Candidate edits to an antibody against a LysR-family regulator from Streptococcus parasuis

The antibody discussed here covers a mixed patch of its target, a LysR family transcriptional regulator from Streptococcus parasuis; regulators of this family typically bind DNA through a helix-turn-helix domain near the N-terminus. The patch is made mostly of helical residues: Q5, E8 and Q9 on one stretch, Q16 and K21 further along, then A23, E24, V25 and L26. A short loop, L27, I28 and S29, leads into Q30, P31, S32, R35 and N36. Greasy side chains therefore sit close to acids, amides and a couple of basic residues, and the loop and its surroundings offer backbone groups for hydrogen bonding. No binding was measured for this account: the structures and the outcomes are all computed.

The target sequence, which may be one domain of the protein: MLQLQQLEQLIAFADQGTLSKAAEVLLISQPSLTRNMQSLEDDLGVQLFQRSKNKLILTETGKYTVQQARNGNLATHSRQSDKDKVHCSKRLGRL

The binder is an antibody Fv, with a heavy chain (HC) and a light chain (LC), each numbered sequentially from its first residue. Each candidate carried one or more edits to the baseline, meaning the best design so far. For the starting antibody the modelling gave no docked arrangement firm enough to trust, so its contacts cannot be described.

The starting design: VH: EVQLVESGGGLVQPGGSLRLSCAASGFDFDDYGMNWVRQAPGKGLEWVGFIRTKALSETTEYSTSVKGRFTISRDNSKNTLYLQMNSLRAEDTAVYYCARNDYKHGKMFWGQGTLVTVSS VL: DIQMTQSPSSLSASVGDRVTITCRASSSVFELHWYQQKPGKAPKLLIYDIDKLESGVPSRFSGSGSGTDYTLTISSLQPEDFATYYCQQGSGLTITFGQGTKLEIK

The predicted pose of the binder on its target:
């Protein structure tokens, strides 16, 4: 089940460009942010991040996921059923 | 050696104001977000607020108990964190700690605190 | 805000005992730290980020947990361990502490 905080953290990474800056904006540690982003990947069943020249960047699926999260198109536990969670994962998988 | 030394505590009447300072040394102050945390006598720890680095425009966050009355600021040229406390109430009586947050490692380093007593 | 509830609020134990203190969050948290505080002193970090031991802290201290449930364990209580213990959470834009657990030596 997706949590609203995980989606907000993904958006913060996209906005700030690095885990370090996103972590400071969010008032959590970088290791915690990294674990949350791994948990989000596991929940969605997709790869959101990749390494490029020792930098962490979004994959194309990651960019699409950020776009959908900003638009409110992803299910969250507090607002969505398990059906909506499955639907979200299938859409992201097509990328 | 990392050091945080709070000062400016004292006795103040309800409705009054007080400004606390936290002098930092032994690290690059500009690179760290800074917290204020307080502890009323015989009570637990309460987070007061936070100020981000210059790279993040020194934006602030506050607990609901102090929002609108307290203001956190920093002077990076003096390696000093400030807490401006206005409209003080008896429940603001506490030891006030400044604390450095290391977001890369998730550690908080604490000063020794300064006592603020709000009493008639 | 995420509420942190520590259990027990106080306890008495003997030197050599194994002591467990729990911290429960009202919703999932992403990091959790443990502090020791003795009267008249600033809090001292023991465990950061759930299970990582701070430098200079004896190995009898350990942390564990995930989601909403976290524990601090002292495997063999020593006389210098009587103190109040606090958990601290970070979950984005707020920082909160548990209400504390006072550990007294019998």

The first candidate combined HC T53→D and L56→Q, both in CDR-H2, with LC S28→L and F30→M, both in CDR-L1. If tested, it was expected to come out behind the baseline, which stayed as it was. The edits put a negative charge at HC 53 and an amide in place of a greasy side chain at HC 56, while LC 28 went from polar to greasy and LC 30 lost its aromatic ring. Neither version docked reliably in the model, so no contact explains the loss, and the four edits cannot be separated.

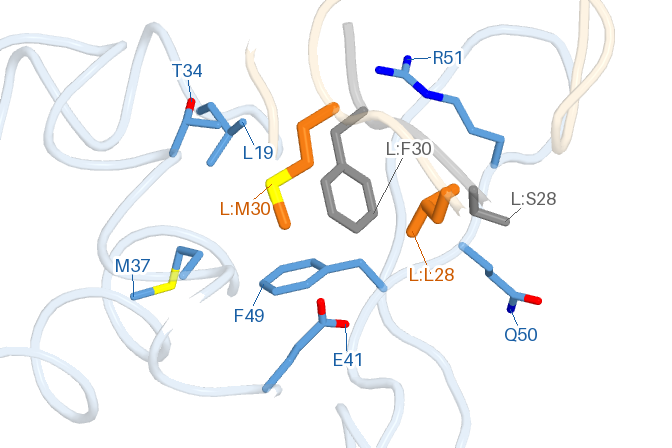
Close-up of LC F30→M and S28→L, with the old side chains in gray, the new ones in orange and target residues including M37, F49 and R51 in blue; the old binder is laid onto the new pose. These views use one predicted model apiece and draw its polar contacts as dashes; a bond that most other predictions lack is treated as absent in the text.

Next came a single edit in CDR-L1, LC F30→S, which swapped a large aromatic side chain for a small polar one. Against the target, the F30→S variant was predicted to perform on par with the baseline, and the edit was not kept. Contacts were unresolved before and after. The level result suggests only that the ring at LC 30 was not contributing much in that context.

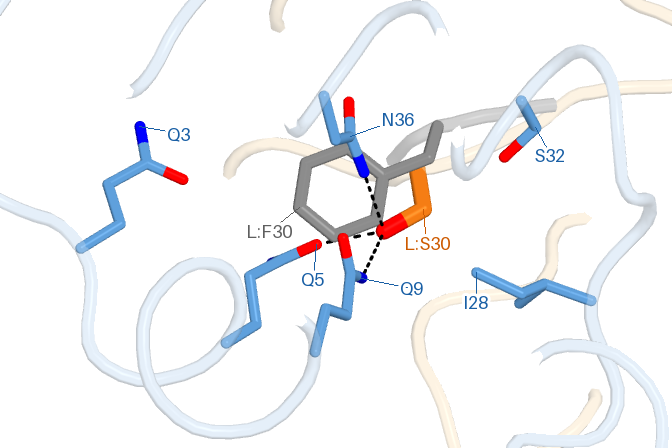
Close-up of LC F30→S, with target residues including Q5, Q9, I28 and N36 drawn.

The same loop was edited again with LC S28→N and F30→L together. With these introduced, the predicted verdict for binding was no change, and the baseline stood. N28 is polar like the serine it replaced, and L30 keeps the greasy character of phenylalanine without the ring. Both are fairly mild substitutions, which may be why little moved, but the modelled contacts were too uncertain to show it.

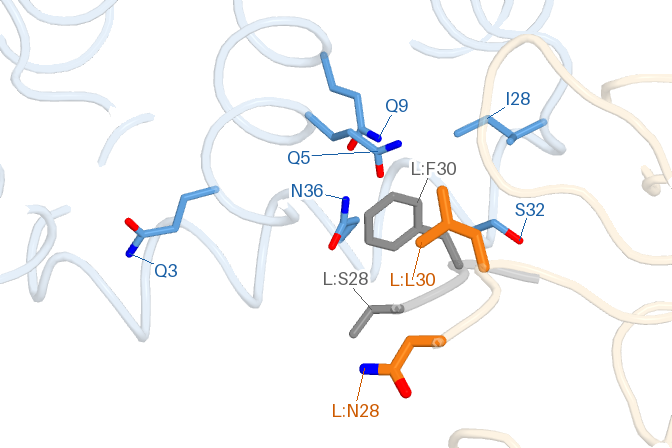
Close-up of LC F30→L and S28→N, with target residues including Q5, Q9, I28 and S32 drawn.

Another candidate spread four edits over both chains: HC F50→L and R52→T in CDR-H2, HC G106→S in CDR-H3, and LC E31→N in CDR-L1. If tested, it should have come out behind the baseline, according to the prediction, so none was carried forward. Two charges disappeared, the positive one at HC 52 and the negative one at LC 31, along with an aromatic ring at HC 50. Any of these could have mattered on a surface with charges of its own, but no contact was clear enough to single one out.

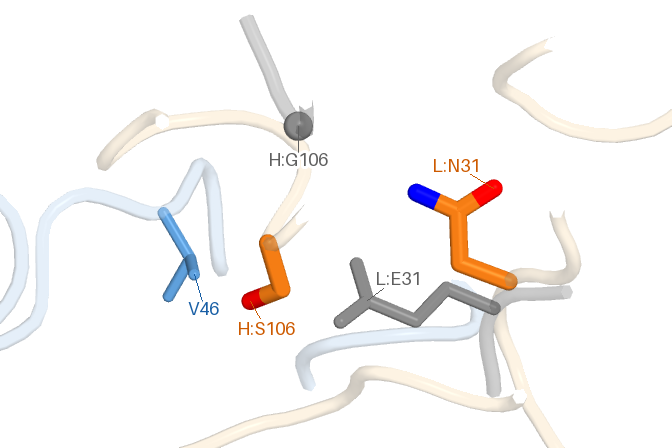
Close-up of LC E31→N and HC G106→S, with target residue V46 drawn and the old binder laid onto the new pose.

HC R52→K then changed one residue in CDR-H2 while keeping its positive charge. Against the target, the R52→K variant was predicted to perform worse than the baseline, and arginine was retained. Because this edit stood alone, the predicted loss belongs to it. Positive charge by itself was evidently not enough; arginine's broader hydrogen-bonding group may have been what was missed, although no reliable contact was available to confirm that.

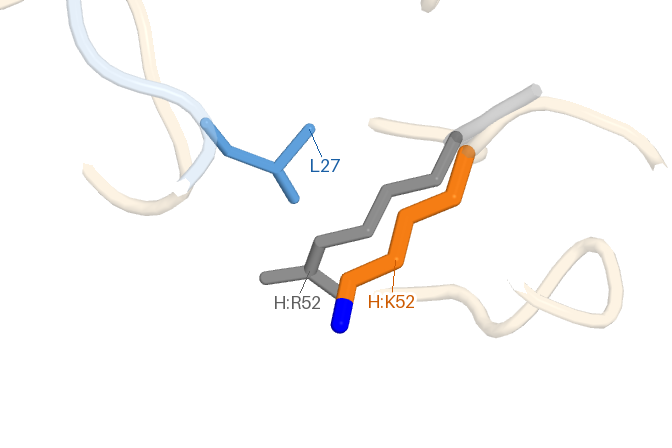
Close-up of HC R52→K, with target residue L27 drawn and the old binder laid onto the new pose.

The next pair was LC F30→V in CDR-L1 and LC L93→K in CDR-L3. With both introduced, the verdict was again a predicted no change, and neither was kept. This time the model did place them: V30 rested against the target's I28 and S32, while K93 made only glancing contact with V25, L26 and L27. A small greasy residue beside I28 is reasonable chemistry, but a charged lysine gains little from greasy neighbors, which may be why the new contacts brought no predicted advantage.

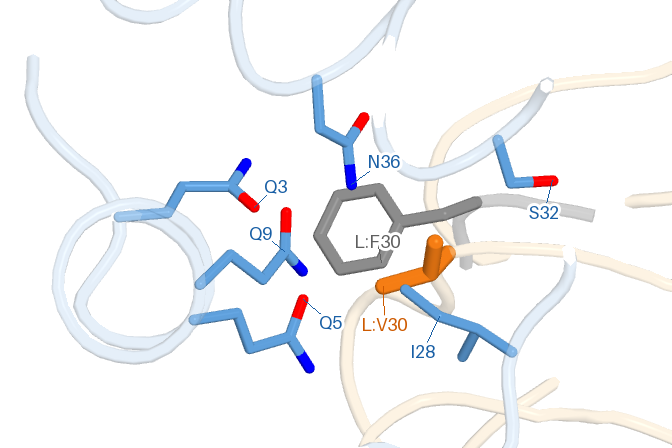
Close-up of LC F30→V, with target residues including Q5, I28, S32 and N36 drawn.

HC Y103→L, in CDR-H3, was tried with LC D51→S, in CDR-L2. If tested, this candidate was expected to come out level with the baseline, so the baseline was left alone. The first edit removed an aromatic ring and its hydroxyl; the second removed a negative charge. No dependable contacts were modelled for either residue, before or after, and the contacts therefore cannot say whether both edits were neutral or whether one offset the other.

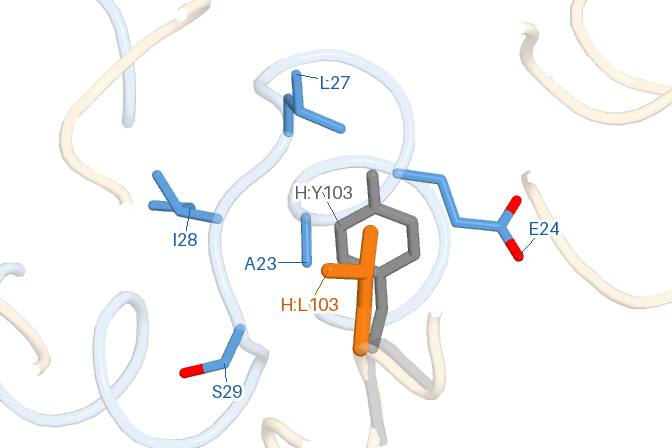
Close-up of HC Y103→L, with target residues including E24, L27, I28 and S29 drawn.

Four edits came together in the following candidate: HC Y103→Q in CDR-H3, LC F30→S in CDR-L1, and LC S91→G and L93→S in CDR-L3. Against the target, this variant was predicted to perform better than the baseline, and all four were carried forward. S30 now hydrogen-bonded with Q5, Q9 and N36 and lay against I28. The backbone of G91 reached Q9, and S93 bonded with E8 through both backbone and side chain, whereas Q103 had no steady contact. Small polar residues seem to suit this amide-rich helix face. Since F30→S alone had been level, the gain cannot be pinned on it, and the other three were not isolated.

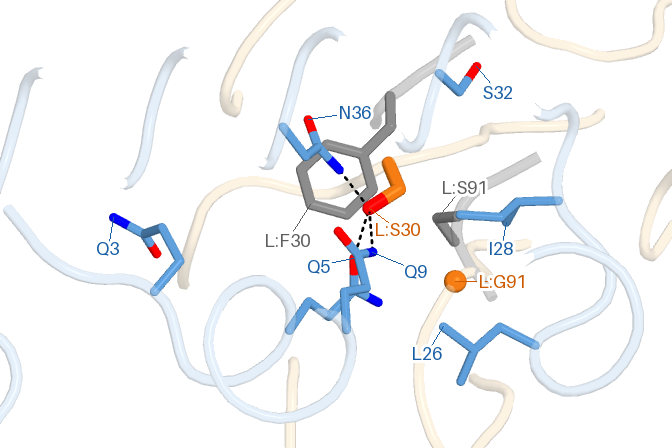
Close-up of LC F30→S and S91→G, with target residues including Q5, Q9, I28 and N36 drawn.

A single edit, LC E31→L, was then made in CDR-L1. With it introduced, the predicted verdict for binding was impairment, and glutamate stayed. In the baseline, E31 lay against I28 and its side chain hydrogen-bonded to the backbone of S29. Leucine could still have met I28, but it cannot form that hydrogen bond, the likeliest reason for the loss. With L31 in place, the model no longer settled on a reliable docked arrangement.

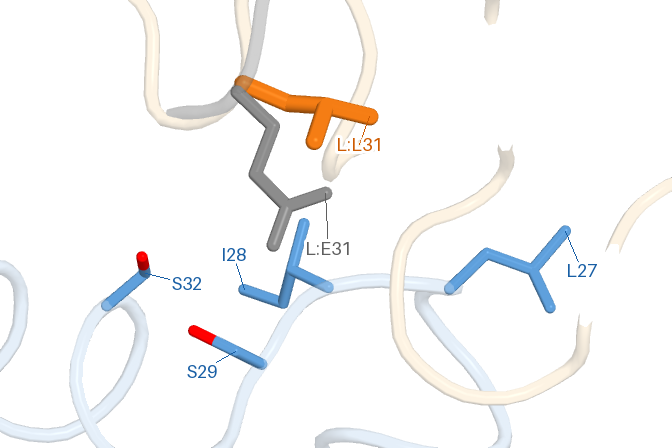
Close-up of LC E31→L, with target residues L27, I28, S29 and S32 drawn.

The same glutamate was replaced by a smaller polar residue in LC E31→S, paired with HC G106→T in CDR-H3. If tested, this candidate was expected to come out far behind the baseline, which was unchanged. E31 had the contacts with I28 and S29 just described, and G106 shared a backbone-to-backbone hydrogen bond with L27. Neither was reliably placed afterward. Serine is polar but much shorter than glutamate and uncharged, so it may not have reached the loop; the added bulk at HC 106 may also have contributed.

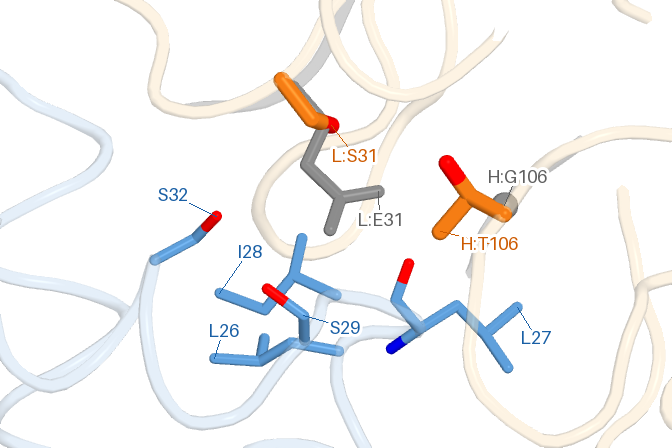
Close-up of LC E31→S and HC G106→T, with target residues including L27, I28 and S29 drawn and the variant laid onto the earlier design's pose.

Four light-chain edits followed: S27→A and S28→G in CDR-L1, and G91→A and S93→Y in CDR-L3. Against the target, this variant was predicted to perform on par with the baseline, so none was kept. S28 gave up a backbone hydrogen bond to Q3, and the bonds from positions 91 and 93 to Q9 and E8 went too. In exchange, A91 rested on Q5, and Y93 covered E8, V25 and L26. Elsewhere, E31 gained a hydrogen bond to S32 and D49 a salt bridge with R35. New greasy and charged contacts apparently offset the lost polar ones.

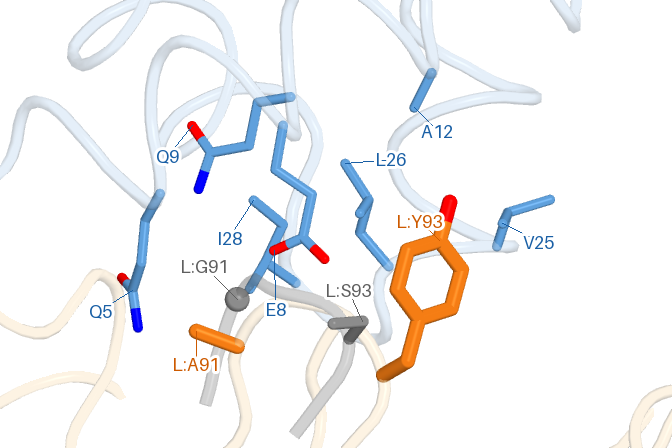
Close-up of LC G91→A and S93→Y, with target residues including Q5, E8, V25 and L26 drawn.

Two neighboring glycines in CDR-L3 were edited together, LC G90→D and G91→N. With both introduced, the predicted verdict was a large impairment, and the glycines were retained. Their backbones had hydrogen-bonded to Q5 and Q9 respectively, and neither contact could be placed with confidence afterward. The new negative charge at 90 or the larger side chain at 91 may have disturbed this close approach; tested as a pair, they cannot be told apart.

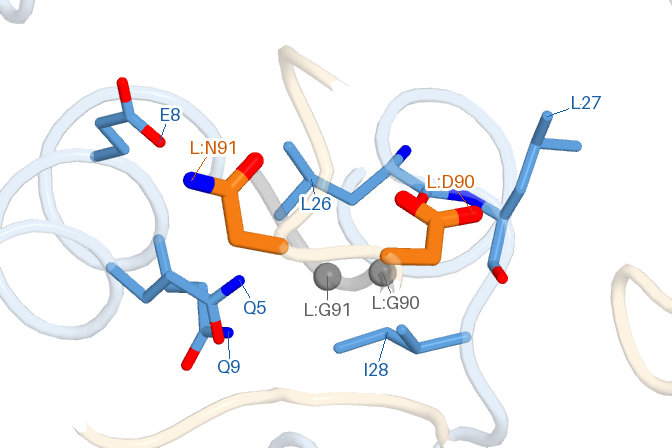
Close-up of LC G90→D and G91→N, with target residues including Q5, Q9, L26 and L27 drawn and the variant laid onto the earlier design's pose.

LC G90→N and G92→L also changed two CDR-L3 glycines. If tested, this candidate was expected to come out ahead of the baseline, and both edits were carried forward. The side chain of N90 hydrogen-bonded to the backbone of L27, replacing G90's backbone bond to Q5, while L92 settled against Q5 and E8, where G92 had made only slight contact. The whole docked arrangement shifted: HC Q103 gained contacts with E24 and I28, and HC N101, K104 and G106 lost theirs with the loop. An uncharged amide suits a backbone partner, but the two edits share the credit.

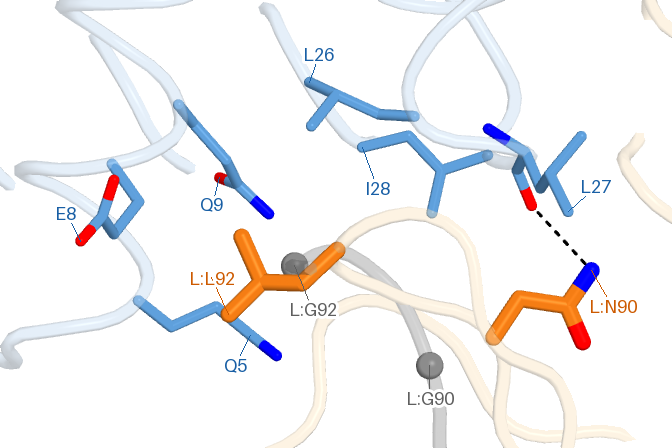
Close-up of LC G92→L and G90→N, with target residues including Q5, E8, L26 and L27 drawn.

The next candidate joined HC T53→M in CDR-H2, HC K104→S in CDR-H3, LC D49→E in CDR-L2 and LC G91→Y in CDR-L3. Against the target, this variant was predicted to perform far worse than the baseline, and all four were dropped. D49 had held a salt bridge with R35; K104 and G91 had made only light contact, and T53 none that was steady. Glutamate keeps the charge of aspartate but is longer, and tyrosine is far bulkier than glycine. Either could have upset the fit, yet nothing isolates the cause, and no trustworthy contacts remained.

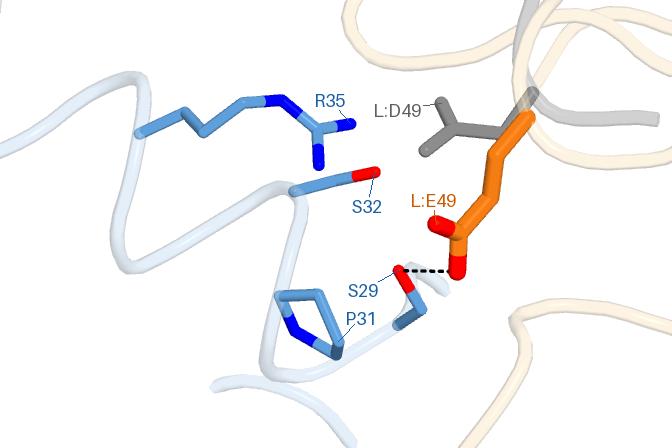
Close-up of LC D49→E, with target residues S29, P31, S32 and R35 drawn.

HC H105→T in CDR-H3 was paired with LC N90→Q in CDR-L3. With the pair introduced, the predicted verdict was no change, and the baseline kept H105 and N90. Position 105 grazed S29 in both versions. Q90 made the same side-chain hydrogen bond to the backbone of L27 that N90 had made, as might be expected when one amide replaces another. E31 also gained contact with S29, without a predicted benefit overall.

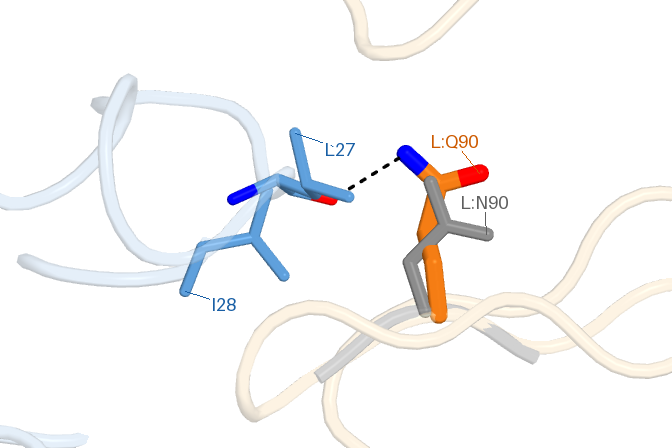
Close-up of LC N90→Q, with target residues L27 and I28 drawn.

HC G33→L, a lone edit in CDR-H1, put a greasy side chain where there had been none. If tested, it was expected to come out ahead of the baseline, and L33 was carried forward. G33 had no steady contact with the target; L33 lay against E24, probably against the nonpolar part of that side chain. HC N101 and LC I95 also came to rest on L27, and HC Q103 formed a backbone-to-backbone hydrogen bond with Q30. The predicted gain belongs to this edit, whether directly or through those knock-on contacts.

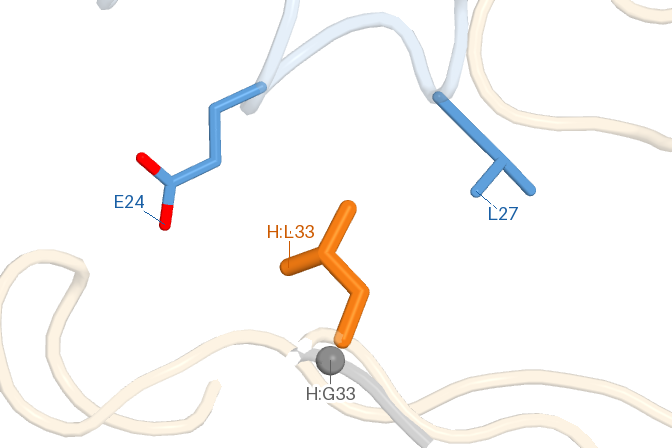
Close-up of HC G33→L, with target residues E24 and L27 drawn.

The last candidate paired HC L56→I in CDR-H2 with LC I95→M in CDR-L3. Against the target, this variant was predicted to perform better than the baseline, and both edits were kept. L56 had covered E24 and V25; I56 covered those and K21 as well. M95 held the same contact with L27 as I95. HC R52 gained a hydrogen bond to the backbone of E24, and LC L92 a backbone-to-backbone one with L26, while HC N101 lost L27. Both edits kept greasy side chains on greasy contacts, and the gain cannot be divided between them.

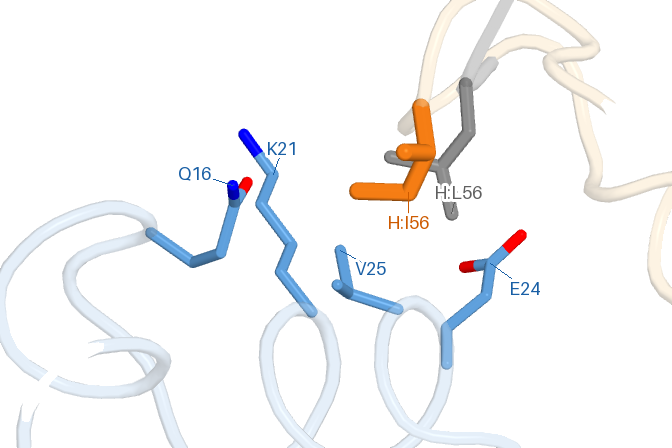
Close-up of HC L56→I, with target residues Q16, K21, E24 and V25 drawn.

That candidate was the best of the run, predicted to be far better than the starting antibody and with a confidently modelled interface.

The final design: VH: EVQLVESGGGLVQPGGSLRLSCAASGFDFDDYLMNWVRQAPGKGLEWVGFIRTKAISETTEYSTSVKGRFTISRDNSKNTLYLQMNSLRAEDTAVYYCARNDQKHGKMFWGQGTLVTVSS VL: DIQMTQSPSSLSASVGDRVTITCRASSSVSELHWYQQKPGKAPKLLIYDIDKLESGVPSRFSGSGSGTDYTLTISSLQPEDFATYYCQQNGLSTMTFGQGTKLEIK

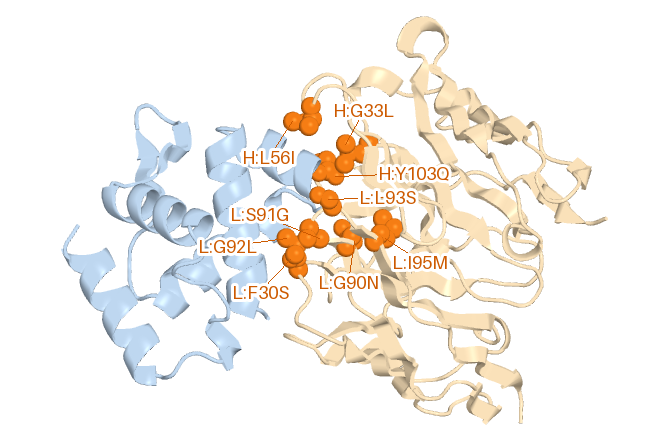
The whole final complex, with the target in pale blue, the binder in pale orange and the side chains that differ from the start shown as orange spheres.

What the predictions favor is a heavy chain that closes over E24 and V25, and a light chain that fits the loop and the face of Q5, E8 and Q9. On HC, position 33 favors a greasy leucine, the clearest single gain. Position 52 favors arginine: lysine alone was predicted to be worse, and in the final model arginine bonds to the backbone of E24 and V25. Position 56 favors a greasy side chain over K21, E24 and V25, while T53 hydrogen-bonds with E24, where an added acid would bring like charges together. The losses that included edits at 53 came in groups, so that caution is tentative.

On LC, E31 is the firmest requirement. Leucine alone was predicted to be worse, and asparagine and serine each appeared in losing combinations; glutamate bonds with S29 and S32. D49 pairs with R35 and is best left alone, though its longer replacement was never tested by itself. Position 90 favors an uncharged amide reaching the backbone of L27, position 92 a greasy leucine on Q5 and E8, and position 95 a greasy residue on L27. Serine at 30 bonds well with Q5, Q9 and N36 in the final model, but showed no predicted benefit alone. Position 91 is safest small: alanine was tolerated within a level group, whereas asparagine and tyrosine appeared in heavily losing ones. The main things to avoid are losing the glutamate at LC 31 or the arginine at HC 52 and, with less certainty, adding bulk at LC 91 or an acid at LC 90.